# Mutating a nanobody against an HTH luxR-type domain-containing protein

The target is an HTH luxR-type domain-containing protein from Actinomycetes.

Target sequence, possibly a single domain of the protein: MNAWGLSEGGTRAQGLDELSDRQRAVLRCLARGLADHEIARVLALSQYQVGAVVSEILRTLNLRDRMAAVVYAHETGIIRLPLPR

Starting nanobody, numbered sequentially rather than by an antibody scheme: QLQLVESGGGLVQPGGSLRLSCEASGFISSDSSDYWYRQAPGKQRELVAFIAAIGFTVYADSVKGRFTISRDNAKNTVYLQMNSLRPEDTAIYYCAKSNTEGGGRILYWGKGTPVTVSS

Computed backbone of the complex, before any changes:
Amino acid sequence: MNAWGLSEGGTRAQGLDELSDRQRAVLRCLARGLADHEIARVLALSQYQVGAVVSEILRTLNLRDRMAAVVYAHETGIIRLPLPR
Amino acid sequence: QLQLVESGGGLVQPGGSLRLSCEASGFISSDSSDYWYRQAPGKQRELVAFIAAIGFTVYADSVKGRFTISRDNAKNTVYLQMNSLRPEDTAIYYCAKSNTEGGGRILYWGKGTPVTVSS
């Protein structure tokens, strides 16, 4: 079982290269501990857009919740990459 | 090779506190992340608390504000301080450890320590 609750041989392996630049930027902000309103401010999005992008990330990566996304980001190393421009 | 041993579980009344310990024996990478999971009867194992190698912490919403994960590297021990315990916190608690080279893979699991919160 991986750190975000999926077995290595689970339904489908998912990776960071399946995310858009916006989705990666939001994921990095989540991993840094930013609240939705802070993410909205930093990335010039509405809070509604932030929530929608979080939902897209969860679906694309087959993650159960926000906590799993934060763990995923820390354990896969996206936090060490520069934010997209 | 690493072994993880949990301790500190037991029976406690609602509103009480327990401190779980997870002691590691053997070689430990400085790049380790640490986890507390729990599994209640008839339910799937769920992540409760996470502390990244760099020290960042995350908690499940159901325990936020009541539980605190911490790590004492000098003692090779990870803790879960559980306050304001509720009957729904009843579960077997497992510590787990990964490292950044594992791509998020849990490399080691403890055998679990039972916690029962009941009148």
């Amino acid at each position: 079982m991986n750190a975000w609750g999926l077995s290595e041989g689970g339904t489908r392996a998912q990776g960071l290269d399946e995310l858009s630049d916006r989705q990666r930027a939001v994921l990095r902000c989540l991993a840094r501990g930013l609240a939705d309103h802070e993410i909205a401010r930093v990335l010039a999005l509405s809070q509604y857009q932030v929530g929608a992008v979080v939902s897209e990330i969860l679906r694309t990566l087959n993650l159960r919740d926000r906590m799993a996304a934060v763990v995923y980001a820390h354990e896969t190393g996206i936090i060490r990459l520069p934010l997209p421009r | 090779q690493l072994q993880l041993v949990e301790s500190g579980g037991g029976l406690v009344q609602p509103g009480g506190s327990l401190r779980l310990s997870c002691e590691a024996s053997g070689f430990i990478s400085s790049d380790s992340s640490d986890y507390w999971y729990r599994q209640a009867p008839g339910k799937q194992r769920e992540l409760v608390a996470f502390i990244a190698a760099i020290g960042f912490t995350v908690y499940a919403d159901s325990v936020k504000g009541r539980f605190t994960i911490s790590r004492d590297n000098a003692k090779n021990t990870v803790y879960l301080q559980m306050n304001s315990l509720r009957p729904e916190d009843t579960a077997i608690y497992y510590c787990a450890k990964s490292n950044t080279e594992g791509g998020g893979r849990i490399l080691y699991w403890g055998k679990g320590t039972p916690v029962t919160v009941s009148s």

All structures and binding outcomes here are computed predictions, and none has been measured.

Round 1. F56H, in the nanobody's CDR2, is predicted to leave binding about the same. F56 rests against target R32, G33 and H74, while the smaller histidine keeps only H74. Other contacts come and go, and a new salt bridge from binder R105 to target E75 may help offset the losses. The starting design remains the reference, the best design so far.

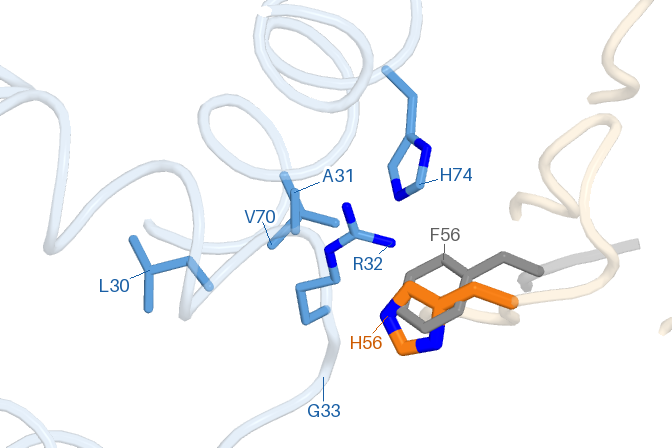
F56H near target R32, G33 and H74, with the old side chain in gray, the new one in orange and target residues in blue. Here and below, any dashes link polar atoms that lie close in one sampled model; a bond that most other predictions lack is treated as absent in the text.

Round 2. With F56Y, the nanobody is predicted to bind worse. Tyrosine adds only a hydroxyl to the ring lying against target R32, G33 and H74, but the mutant cannot be placed reliably on the target, so the cause is unclear.

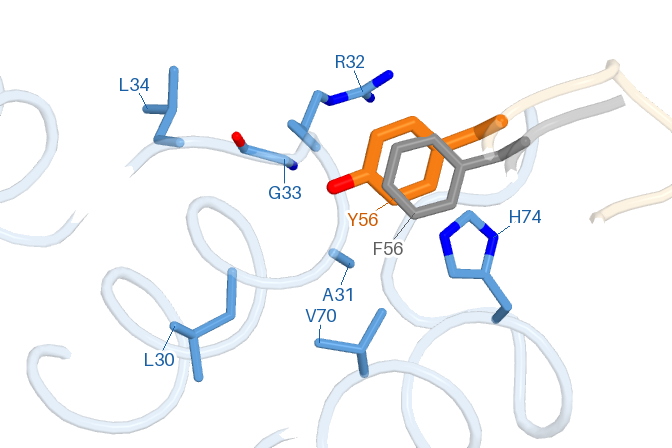
F56Y beside target R32, G33, V70 and H74.

Round 3. F56N, combined with S98Y and G104W in CDR3, is predicted to destabilize the complex. The mutations remove an aromatic ring, replace a serine that hydrogen-bonds to target E75, and add bulk where the binder's backbone bonds to target A3. No trustworthy binding geometry emerges, and any of these changes could be responsible.

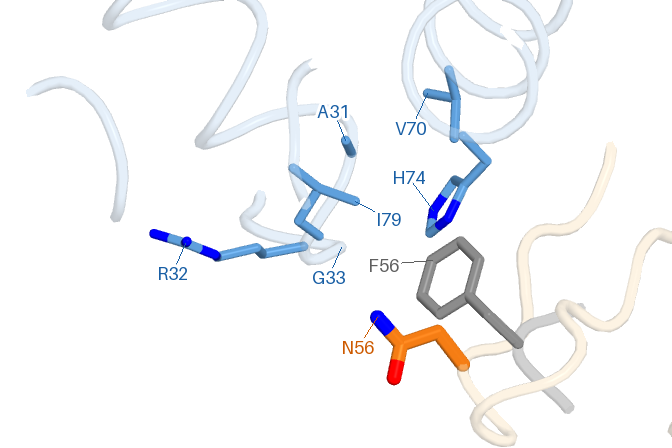
F56N with target R32, G33, V70 and H74.

Round 4. The CDR2 mutant A52Y is predicted to bind worse. Alanine's methyl group sits against target H74, where a large ring may not fit, though the mutant's placement is too uncertain to confirm this.

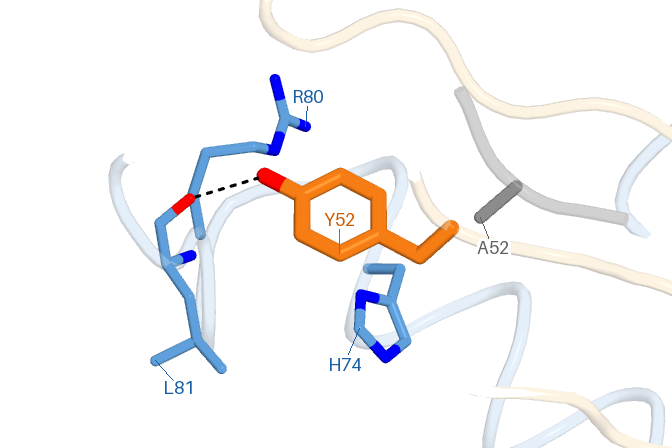
A52Y next to target H74, R80 and L81.

Round 5. G104E, in CDR3, is predicted to stabilize the complex and becomes the reference. The glycine's backbone hydrogen bond to target A3 disappears, and the glutamate finds no lasting partner. Instead the nanobody shifts: its W109 leaves target M1, its Y35 meets target V71, and its R105 forms a salt bridge with target E75. The benefit seems indirect, perhaps because replacing a flexible glycine changes the loop's preferred shape.

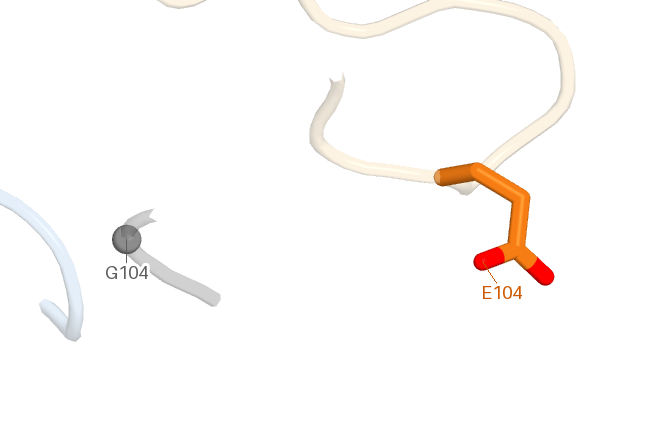
G104E, with the old binder overlaid on the new pose and no target residue close enough to draw.

Round 6. V58M, in CDR2, gives a nanobody predicted to bind better, and it is carried forward. Both valine and methionine touch M67 and V70 on a target helix. Since the partners are unchanged, the longer, more flexible side chain probably fits this hydrophobic patch more snugly.

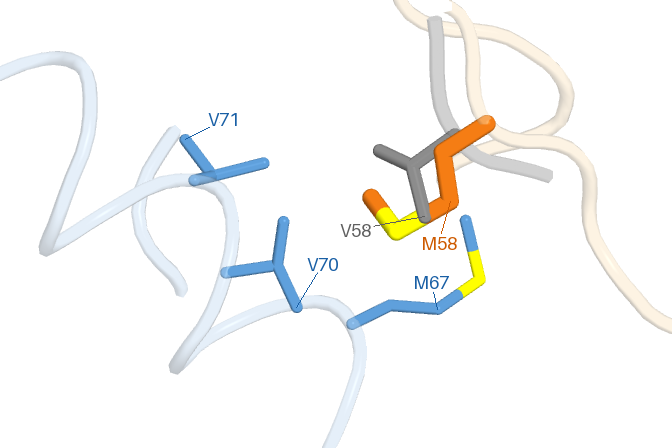
V58M against target M67, V70 and V71.

Round 7. Together, S33N in CDR1, M58N in CDR2 and L107I in CDR3 are predicted to destabilize the complex. N33 keeps the hydrogen bond to target E75, N58 touches target M67 but loses V70, and residue 107 trades target A3 for W4. A polar amide on a hydrophobic patch is a plausible cost, but its effect cannot be separated from the others.

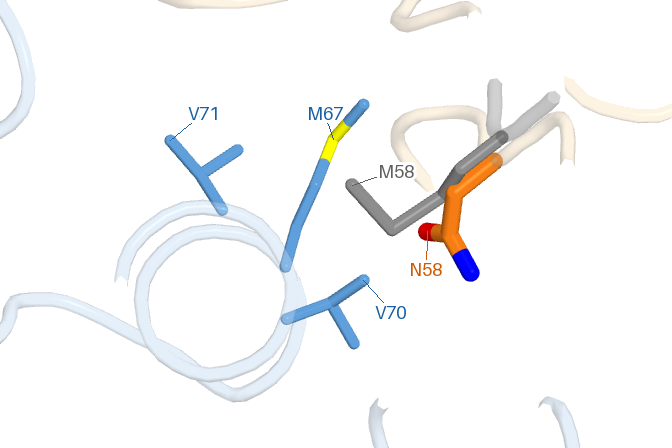
M58N beside target M67, V70 and V71.

Round 8. The M58W mutant is predicted to bind far worse. Methionine lies against target M67 and V70, whereas tryptophan yields no dependable model of the complex. Its rigid double ring may simply be too large for the site.

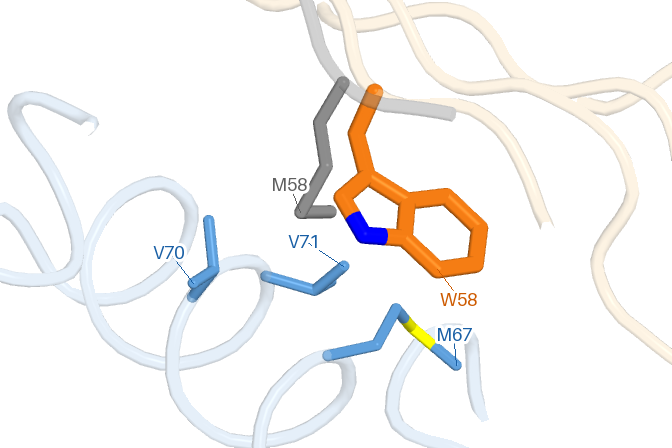
M58W with target M67, V70 and V71.

Round 9. E104R makes little difference to predicted binding, so the reference keeps its glutamate. Neither side chain holds a consistent contact with the target. Tolerance of a charge reversal suggests that the gain in round 5 owes more to losing glycine than to adding negative charge.

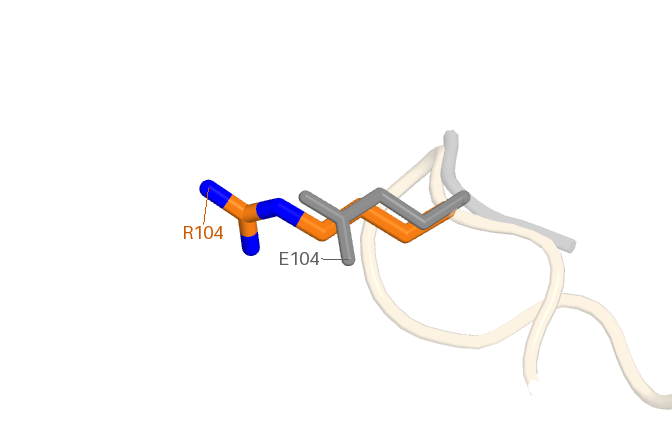
E104R, with no target residue near enough to be shown.

Round 10. Predicted stability is essentially unchanged by M58L, and methionine stays. Leucine reaches the same target residues, M67 and V70. The site appears to suit a medium-sized hydrophobic side chain, longer than valine and less bulky than tryptophan.

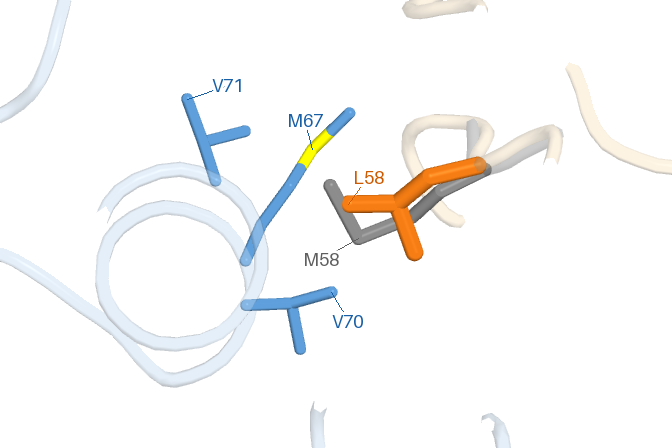
M58L next to target M67, V70 and V71.

Round 11. A52Q is predicted to destabilize the complex severely. Glutamine stays against target H74 and even adds a hydrogen bond to it, while binder F50 gains target V70. However, binder F56 loses H74, and binder S33 loses its hydrogen bond to target E75. Taken with A52Y, this suggests that extra bulk here disrupts more than a new bond can repay.

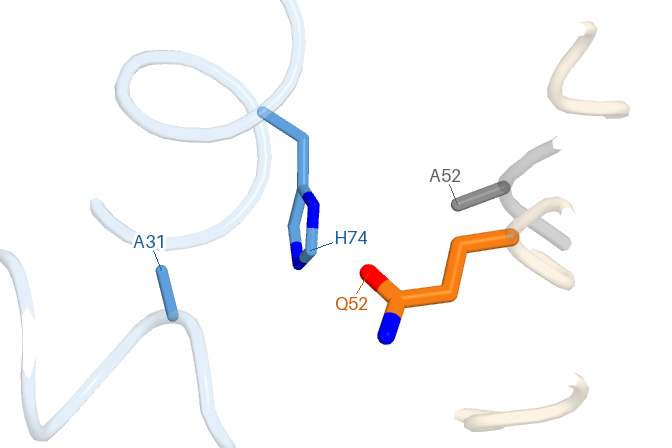
A52Q near target A31 and H74.

Round 12. With F56R, the nanobody is predicted to bind much worse. In the current reference, F56 covers target G33, V70 and H74, of which arginine retains only G33. Elsewhere, binder Y35 gains target W4 and binder L107 loses target A3. A flexible, charged chain is probably a poor substitute for a flat ring on this surface.

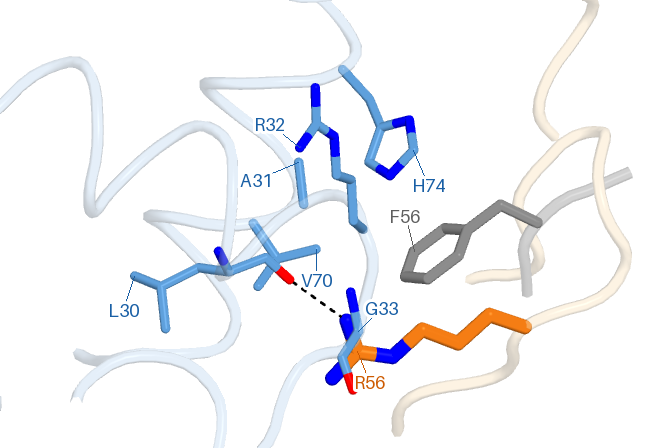
F56R beside target G33, V70 and H74.

Round 13. S98K is predicted to strongly destabilize the complex. Serine's hydrogen bond to target E75 gives way to a lysine that leans on target L6 and E75 without forming a salt bridge. The nanobody shifts, and its L107 loses target A3. Lysine might look like a natural partner for glutamate, but it also lies near target R12, so charge repulsion likely adds to the cost.

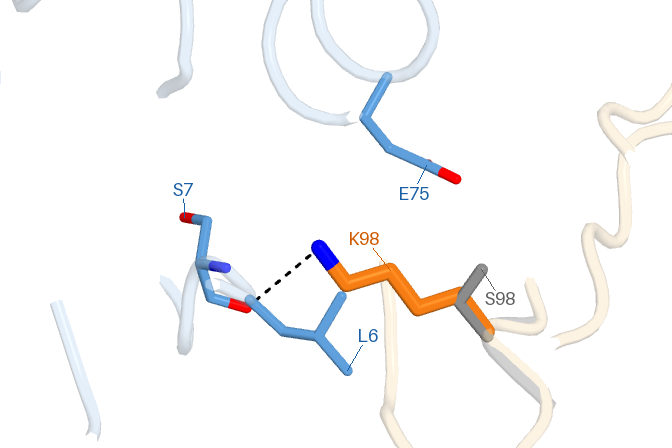
S98K near target L6, S7 and E75, with the old binder overlaid on the new pose.

Round 14. F56Y, now made alongside the reference's M58 and E104, is predicted to destabilize the complex. Tyrosine keeps phenylalanine's contacts with target G33, V70 and H74, and binder Y35 gains target W4, so the contacts do not explain the result. One possibility, also consistent with round 2, is that the hydroxyl is shielded from water without finding a partner.

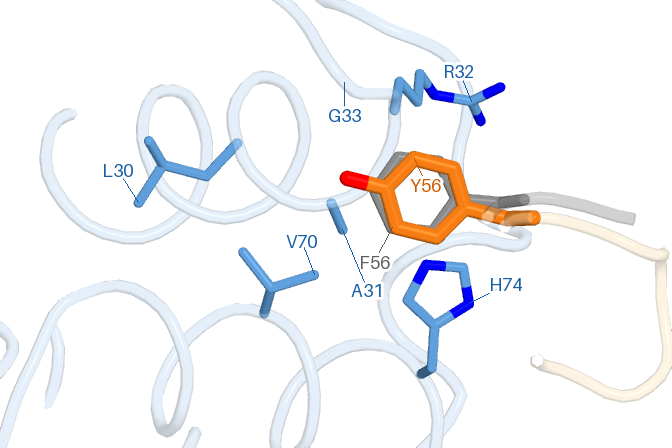
F56Y against target G33, V70 and H74.

Round 15. The CDR3 mutations G102R, E104R and R105Y are together predicted to stabilize the complex, and all enter the reference. Residue 102 still has no regular contact, while R104 now touches target G9. R105 had rested on target W4 and paired with E75. Y105 instead hydrogen-bonds to target N2 and W4, lies against L6 and R12, and bonds backbone to backbone with G9 and G10. Binder L107 loses target A3, but binder D31 now engages target R12. Closer engagement of the target's N-terminal loop plausibly outweighs the lost salt bridge, though no single mutation can take the credit.

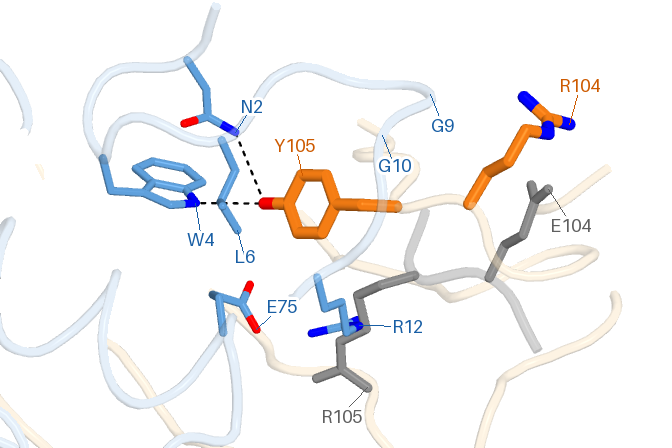
R105Y and E104R among target N2, W4, L6, G9, G10, R12 and E75.

Round 16. The CDR1 mutant D31G is predicted to bind worse. Aspartate holds target R12 through a salt bridge, a backbone hydrogen bond and close packing, all of which vanish with glycine. Binder S98 also loses its hydrogen bond to R12, and contacts around target N2, A3 and W4 rearrange. D31 may therefore position the arginine for other partners.

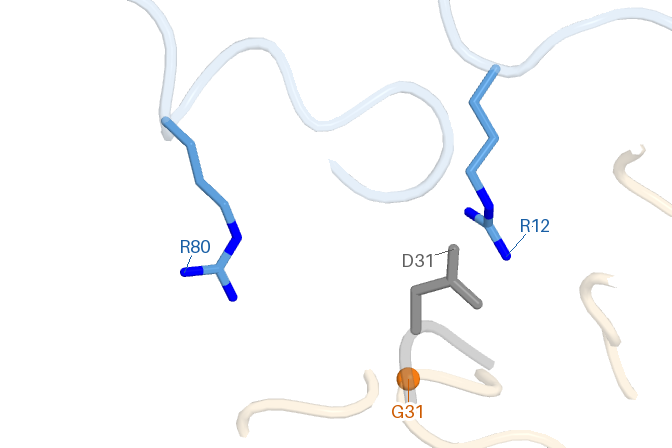
D31G near target R12 and R80.

Round 17. S33G is predicted to destabilize the complex greatly, so the reference stands. Without the serine hydroxyl, the hydrogen bond to target E75 is gone and only a glancing contact remains. Binder D31 also stops packing against target R12, and binder Y35 and Y37 lose target W4. This small side chain appears to help align the wider interface.

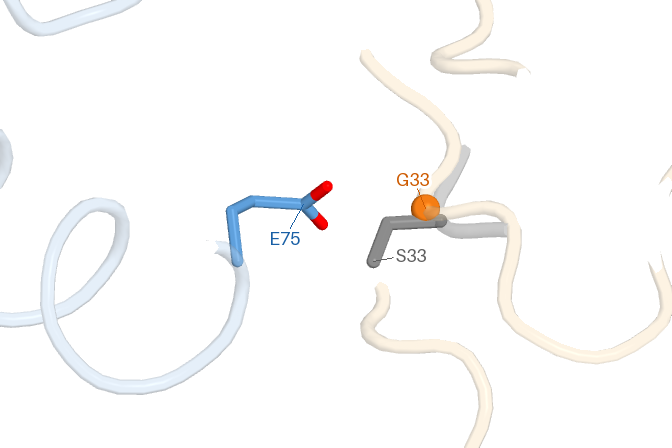
S33G beside target E75.

The best design overall comes from round 15 and differs from the start by V58M, G102R, G104R and R105Y. It is predicted to bind far better than the starting nanobody, with moderate confidence in the modelled interface.

Final sequence: QLQLVESGGGLVQPGGSLRLSCEASGFISSDSSDYWYRQAPGKQRELVAFIAAIGFTMYADSVKGRFTISRDNAKNTVYLQMNSLRPEDTAIYYCAKSNTERGRYILYWGKGTPVTVSS

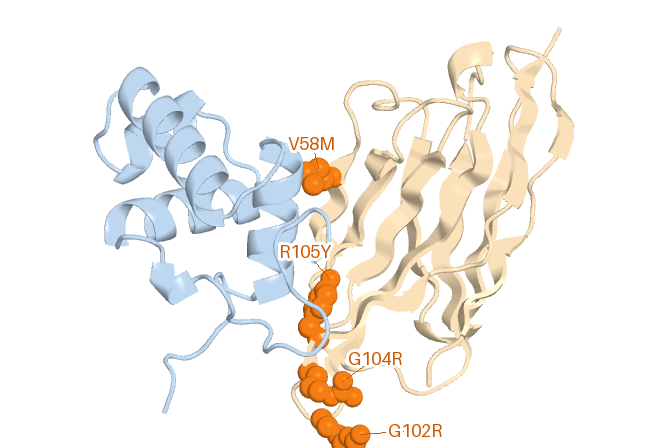
The whole final complex, with the target in pale blue, the binder in pale orange and side chains that differ from the start as orange spheres.

On this target, the predictions favor a binder that covers the helix running through M67, V70, V71, H74 and E75 while also holding the N-terminal loop. Along the helix, where binder L47, F50 and I54 add surrounding contacts, they favor methionine or leucine at binder position 58, a small alanine at 52 and phenylalanine at 56, although histidine is tolerated there in the starting design.

The target's charged residues are best met by compact polar contacts: hydroxyls from binder S33, Y35 and S98 for E75, and binder D31, supported by S98 and T100, for R12. In CDR3, the predictions favor glutamate or arginine over glycine at 104, and Y105 against the target loop in combination with R102 and R104. They argue against bulk at 52, tryptophan at 58, tyrosine or arginine at 56, lysine at 98, and glycine at 31 or 33.